Designing a minibinder against spore coat protein Z

The site on Bacillaceae spore coat protein Z mixes two kinds of chemistry. Its strands expose leucine, valine and isoleucine beside acidic and basic side chains, and the neighbouring loops add arginines and a phenylalanine. A binder has to cover the nonpolar surface without burying charges that lack a partner.

Target sequence: MSIHKRKIRKCGCWKSGCNRCATRPSNCCKRSPQNEARCECRSEFAGLKVQNGGFIEGNLCTICRFGIELGYTAPGLDFQAVLLETATCPLNNTMRAIGIGRLSGRLVDFELNLRQNPNTIRLRVFKCQETFIDTTFRGSEVARVFIIRCPR

Starting binder: NAYKERTEANAQQFFDFLESVDLSKFPQAMLDRYDELMAEKDEILDNVDSVSEEAKAKFAEDLFQTYRAHLRKQMEIEDEDEKKQKKKKNQ

Folding the sequences together gives this model.
């Protein structure tokens, strides 16, 4: 078949499969169809609740729909995002992301809300009318939240 | 003809991008769609119609919608399996 590249890493522009960005990021972002997509913003965040061991970490961009980096672990829970369906940055300091992920192997919906100043990270993981995770990291629980406009 | 040369260059650039995609994280449904498009590569390049920016955006959207539909279907299957297991336990 036509599969000819399997290794290589990612760039910060879009797909996890953009291997030219891994070695030469500016070249990948300048030449690909992703350069013409309407990236709004990107984020990096992490939080830890020392009392119960809840840990969240992620790296998103509003047009990076596949291979997204968003994970949450806690005792007995393992959530990993799989597909980003919608992501927007309504304000310079906020991001809302909605998609599909896996909670301990099962497919579920998620909603992530990020805010800077004050820094908060809220993750909801749910399916239909049932909520499995609704957790918010704030104050000292937030290691970082960065929300940055995409380059033009 | 400058128009034809630019159109062929745009089409080649589009397929160069597709060949650079890291497929190791793609689910099978996306790999199948990718393989379908790559199988038509020579026909697309032989037709001098341009591979426009709209065609590139349509490809990215088609991959996204294909994968999304696959995941949503699997979620429905998982829901139905859970209901069947609950009925067996209640009987």

The binder has 91 residues and initially meets the target mainly through its third helix. All structures and binding effects here come from computation, and none has been measured. Each mutant is compared with the parent, the best design up to that point, and every mutation is in the binder.

1. E53->Y and R72->F both lie in helix 3. E53 has no lasting target contact, while R72 forms salt bridges with target E85 and D109 and lies against I100. Predicted binding is weaker. The mutant cannot be placed reliably, plausibly because phenylalanine leaves those acids without a partner, though the tyrosine may also contribute.

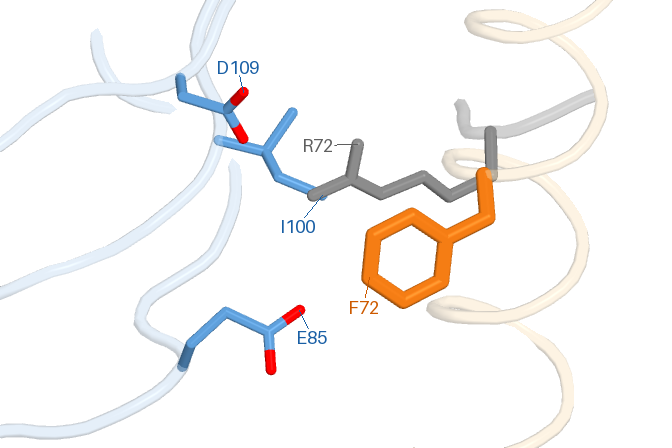
R72->F beside target E85, I100 and D109, with the old side chain gray, the new one orange and target residues blue. Here and below, any dashes link polar atoms that lie close in one sampled model; only those that persist from model to model count as bonds in the text.

2. E61->D shortens the acid that pairs with target R65, and F64->D replaces a ring resting on target R65, L83 and E85. The mutant is expected to be a weaker binder. Its position is uncertain, but an aspartate at 64 would cover less nonpolar surface and could repel target E85.

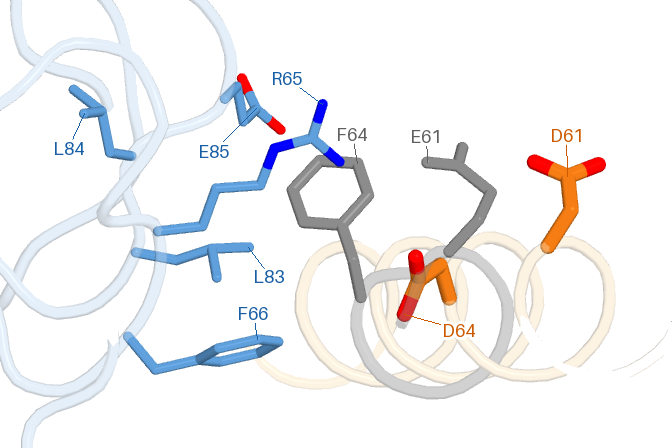
F64->D and E61->D overlaid on the parent's pose, near target R65, L83 and E85.

3. Y34->N changes a helix 2 residue with no consistent target contact, and L63->P changes a helix 3 residue that grazes target F66. Predicted binding is weaker, with no dependable pose. Proline lacks the backbone NH needed for helical hydrogen bonding, so it may distort the main binding helix.

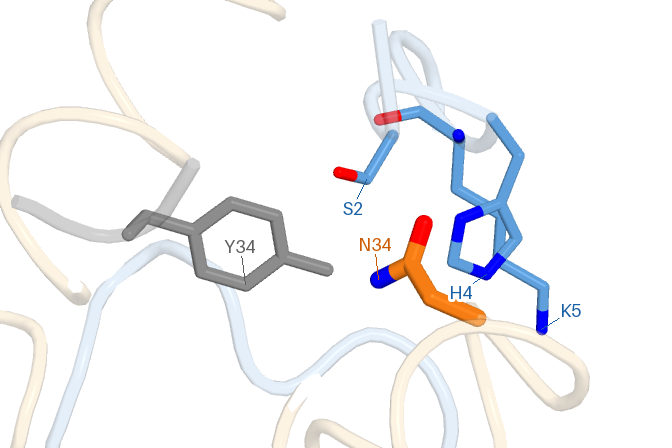
Y34->N overlaid on the parent's pose, with target S2, H4 and K5.

4. L71->F enlarges a leucine nestled among target L83, I100 and L107, while R72->Q removes the charge facing target E85 and D109. Predicted binding is much weaker. No convincing complex emerges; crowding by the ring and loss of the salt bridges are both possible causes.

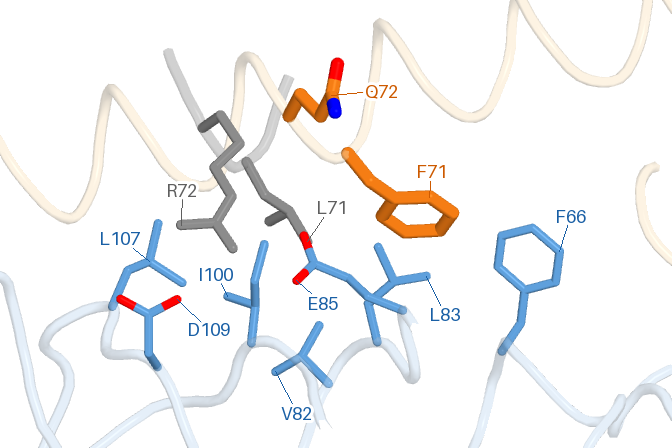
L71->F and R72->Q overlaid on the parent's pose, near target L83, E85, I100, L107 and D109.

5. A60->D adds an acid at a helix 3 position that makes no regular target contact. Predicted binding is about the same, and the parent is kept. The binder adopts a different pose in which D60 only brushes target S16 and R65, probably too lightly to matter.

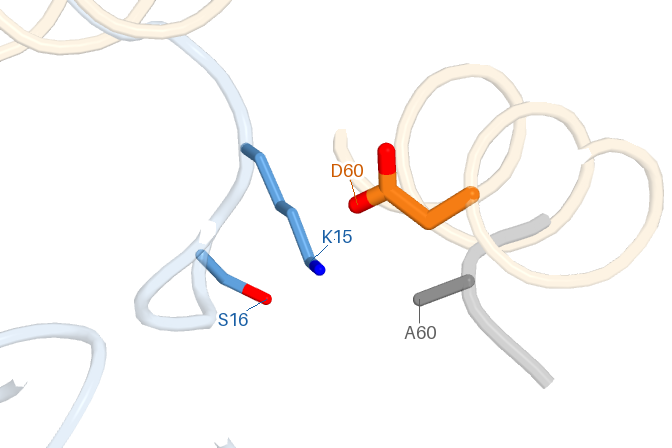
A60->D with target K15 and S16.

6. E19->R reverses a helix 1 charge with no persistent target partner, and L63->D replaces the leucine at the edge of target F66. This mutant is expected to be a weaker binder. Its placement is unresolved. A carboxylate is a poor neighbour for a phenyl face, but either mutation could be responsible.

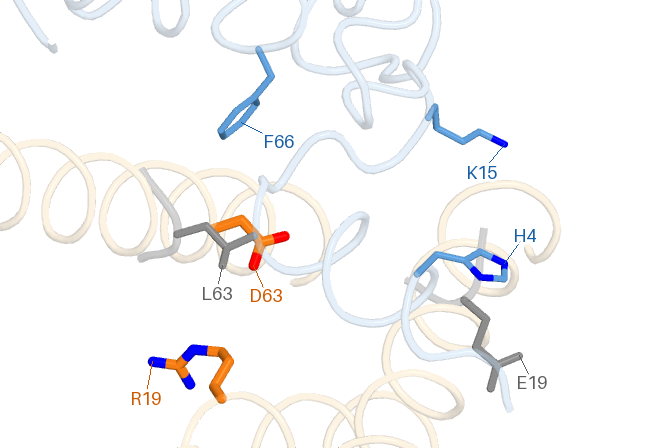
L63->D and E19->R with target H4, K15 and F66.

7. L71->F is paired with M75->K. L71 contacts target L83, I100 and L107, and M75 spans target I100, L107, V108 and K127. Predicted binding is weaker, and the model settles on no clear pose. Lysine would bring positive charge onto nonpolar surface beside target K127, and the ring at 71 may again fit poorly.

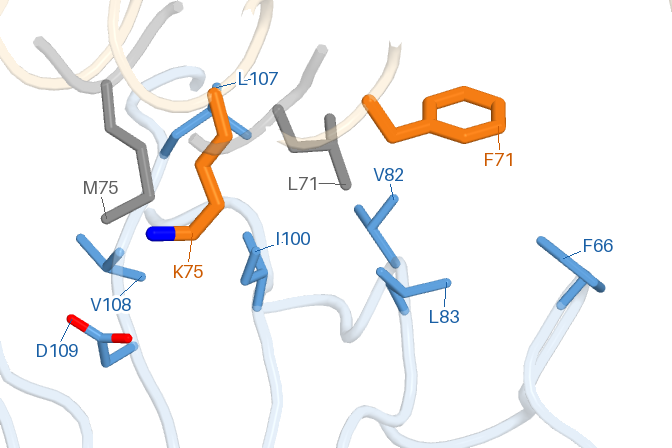
M75->K and L71->F overlaid on the parent's pose, near target L83, I100, L107 and V108.

8. F17->N in helix 1 and E53->R in helix 3 alter residues that make no sustained contact with the target. Predicted binding is essentially unchanged, so neither is kept. The pose shifts, R53 reaches target Q34 and binder F26 meets target F66, while N17 still has no partner. These added contacts bring no evident net gain.

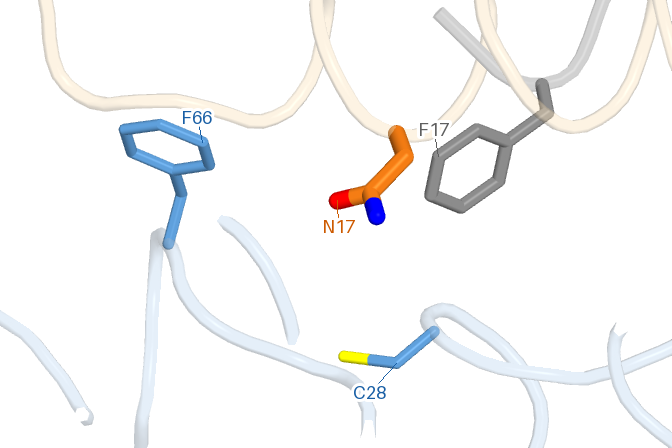
F17->N with target C28 and F66, the parent overlaid on the mutant's pose.

9. L63->T puts a small polar side chain where leucine skims target F66. The mutant is expected to bind about as well as the parent, which is retained. The pose differs, yet T63 touches target F66 just as lightly, suggesting that leucine itself is dispensable in this parent.

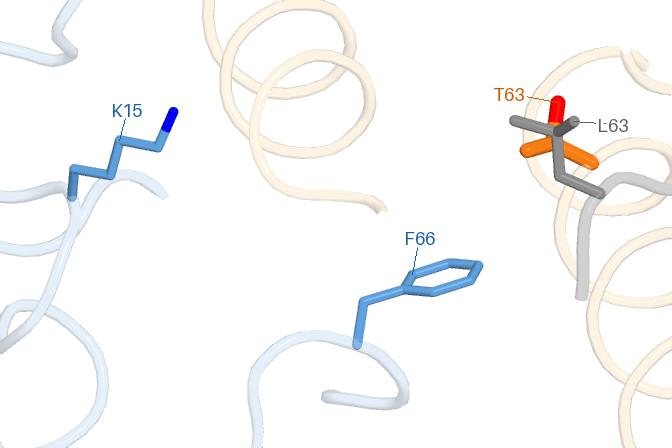
L63->T with target K15 and F66.

10. F64->W enlarges the ring lying on target R65, L83 and E85. Predicted binding hardly changes, and the mutation is set aside. Tryptophan keeps those contacts, reaches target F66 and hydrogen bonds to the backbone of target L84. The pose also shifts, and binder E82 stops packing against target R106, which may offset the gains.

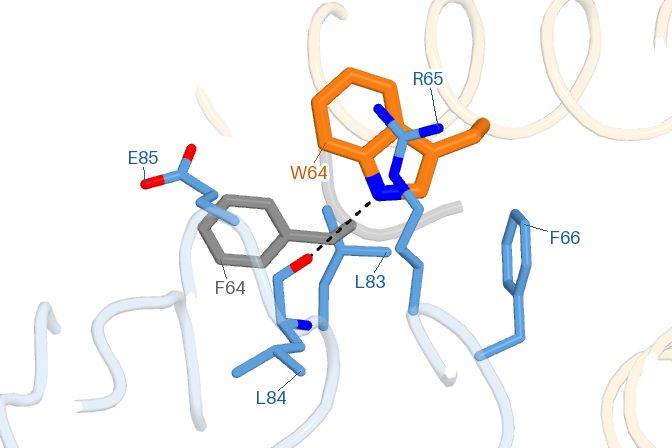
W64 from F64->W near target R65, F66, L83, L84 and E85, the parent overlaid on the mutant's pose.

11. F64->Y adds a hydroxyl to the ring on target R65, L83 and E85, while M75->Y replaces the methionine on target I100, L107, V108 and K127. Predicted binding is stronger, and this mutant becomes the parent. In a shifted pose, Y64 trades target E85 for F66 and hydrogen bonds to the L84 backbone. Y75 leaves target I100 but hydrogen bonds to target D109 and, through a backbone contact, K127. Both rings combine burial with polar bonding, but their contributions cannot be separated. W64 also reaches the target L84 backbone without a gain, so that bond alone is an insufficient explanation.

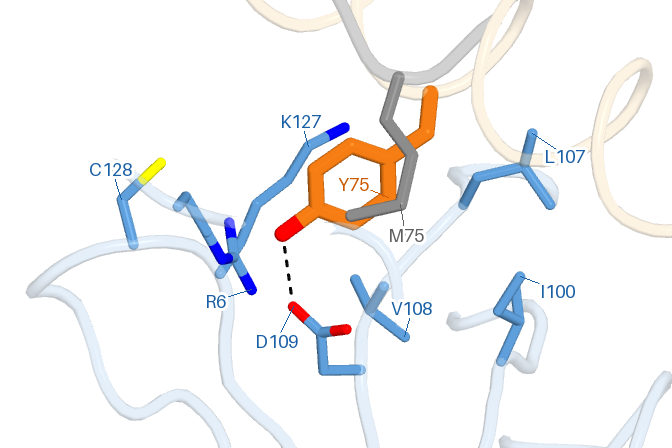
M75->Y with target I100, L107, V108, D109 and K127.

12. R68->F replaces an arginine that lies across target L83 and E85 and forms a salt bridge with the latter. The mutant is expected to be a much stronger binder and is carried forward. F68 keeps both neighbours and adds target I100. As the pose shifts, binder N10 and Q13 meet target F66, Q13 hydrogen bonds to the target G67 backbone, and binder Y67 loses target V82. Covering the nonpolar patch is apparently worth more here than the salt bridge.

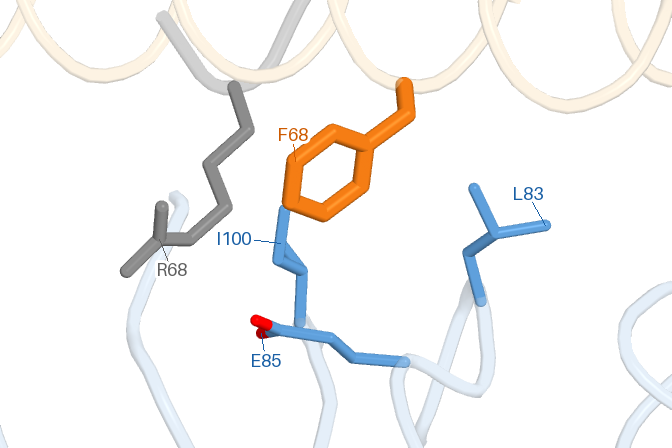
R68->F near target L83, E85 and I100, the parent overlaid on the mutant's pose.

13. R33->Q changes a helix 2 residue without a stable target contact, and E61->L removes the acid paired with target R65. Predicted binding is far weaker. No trustworthy pose is found. Loss of the salt bridge is the likelier cause, consistent with the mutant carrying the shorter D61, although neither tests position 61 alone.

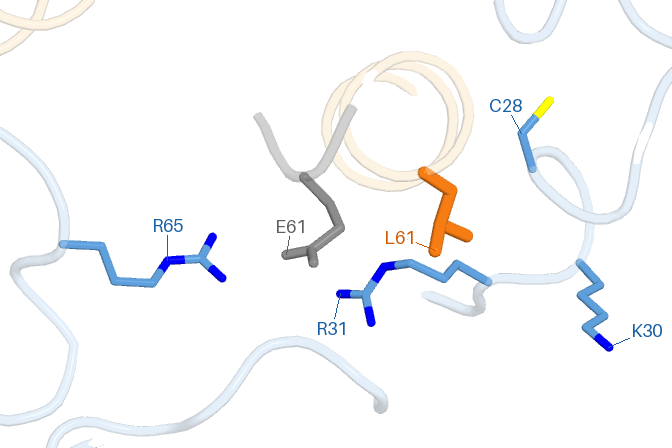
E61->L overlaid on the parent's pose, with target K30, R31 and R65.

14. Y67->P replaces a ring in the middle of helix 3 that rests against target F66 and L83. Predicted binding is much weaker, and the binder has no well-defined placement. Proline probably both removes aromatic packing and disrupts the helix.

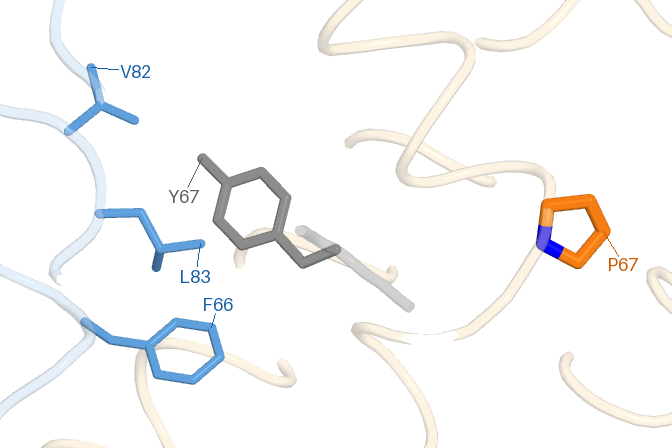
Y67->P overlaid on the parent's pose, near target F66, V82 and L83.

15. K58->R preserves a charge with no regular target partner, and L63->H replaces a leucine that in this parent sits firmly against target F66. The mutant is expected to be a far weaker binder. Its pose is uncertain. Histidine may suit the closer contact poorly; threonine was tolerated when the contact was light, and the arginine cannot be ruled out.

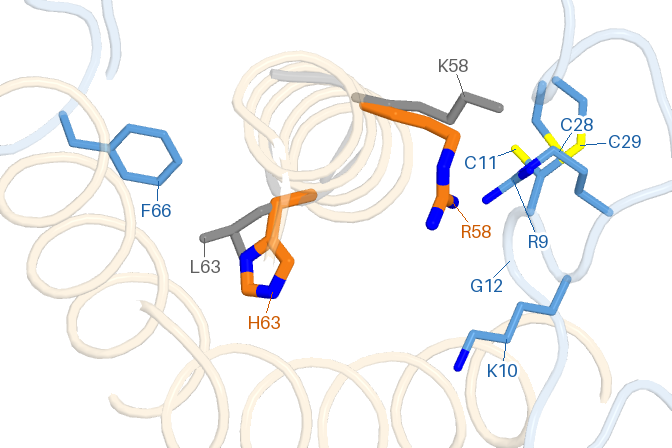
L63->H and K58->R overlaid on the parent's pose, with target K10, C11, C28 and F66.

16. A60->D changes an alanine just within reach of target R65. Y75->M restores methionine in place of a tyrosine that contacts target L107 and V108 and hydrogen bonds with D109 and K127. Predicted binding is stronger, making this the new parent. The pose shifts and binder Q13 leaves target F66. D60 still only grazes target R65, while M75 gives up target D109, regains I100 and keeps the backbone hydrogen bond with K127. A flexible side chain may fit better now that F68 also meets target I100. A60->D was neutral alone, but in another parent, so the credit remains uncertain.

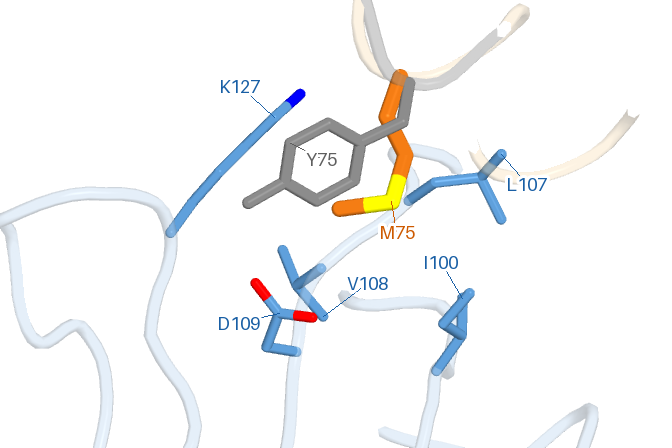
Y75->M near target I100, L107, V108, D109 and K127, the parent overlaid on the mutant's pose.

17. A9->R lengthens a helix 1 residue that lightly touches target R24 and S26. Predicted binding is much the same, and the parent stands. R9 finds no lasting partner, and in the shifted pose binder E78 loses its salt bridge with target K127.

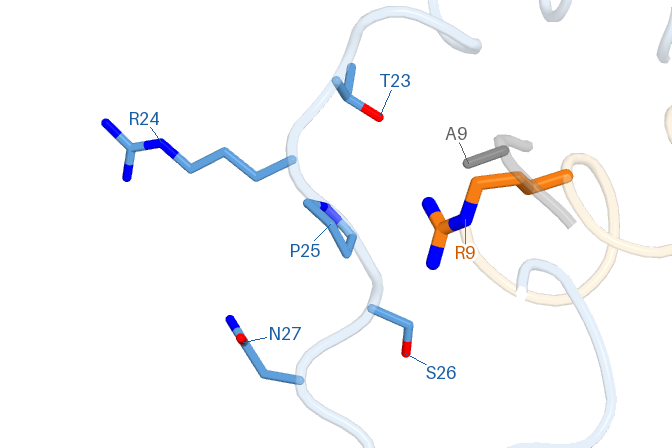
A9->R with target T23, R24 and S26.

The best design is mutant 16, which differs from the start by A60->D, F64->Y and R68->F. It is expected to be a much stronger binder than the starting design, and its interface is predicted with confidence.

Final binder: NAYKERTEANAQQFFDFLESVDLSKFPQAMLDRYDELMAEKDEILDNVDSVSEEAKAKFDEDLYQTYFAHLRKQMEIEDEDEKKQKKKKNQ

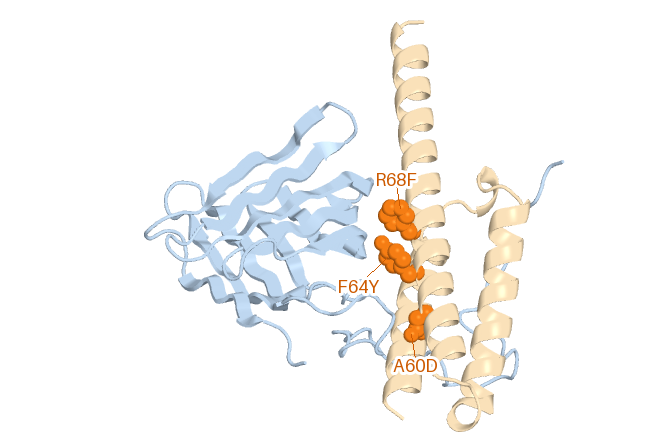
The final complex, with the target pale blue, the binder pale orange and the side chains that differ from the start as orange spheres.

The predictions favor an unbroken third helix that lays nonpolar side chains across target F66, L83, I100 and L107. Phenylalanine at binder position 68 has the clearest support. Around it, they favor an aromatic residue at 64, with tyrosine able to reach the target L84 backbone, along with tyrosine at 67, leucine at 71 and flexible methionine at 75. Leucine at 63 is the cautious choice beside target F66.

Complementary charges border this patch. Binder E61 pairs with target R65, R72 with target E85 and D109, E78 and D79 with target K127, and E82 with target R106. The final model also sets helices 1 and 2 against the target's N-terminal loop, with binder F15, L18 and Y34 on target I8 and binder D35 and D46 paired with target R6 and R20, though no mutant isolates these contacts.

The predictions argue against proline in helix 3, charges at 63, 64 or 75, a bulkier ring at 71, and loss of the charges at 61 and 72. Apart from proline at 67, these warnings rest on double mutants and are correspondingly less certain.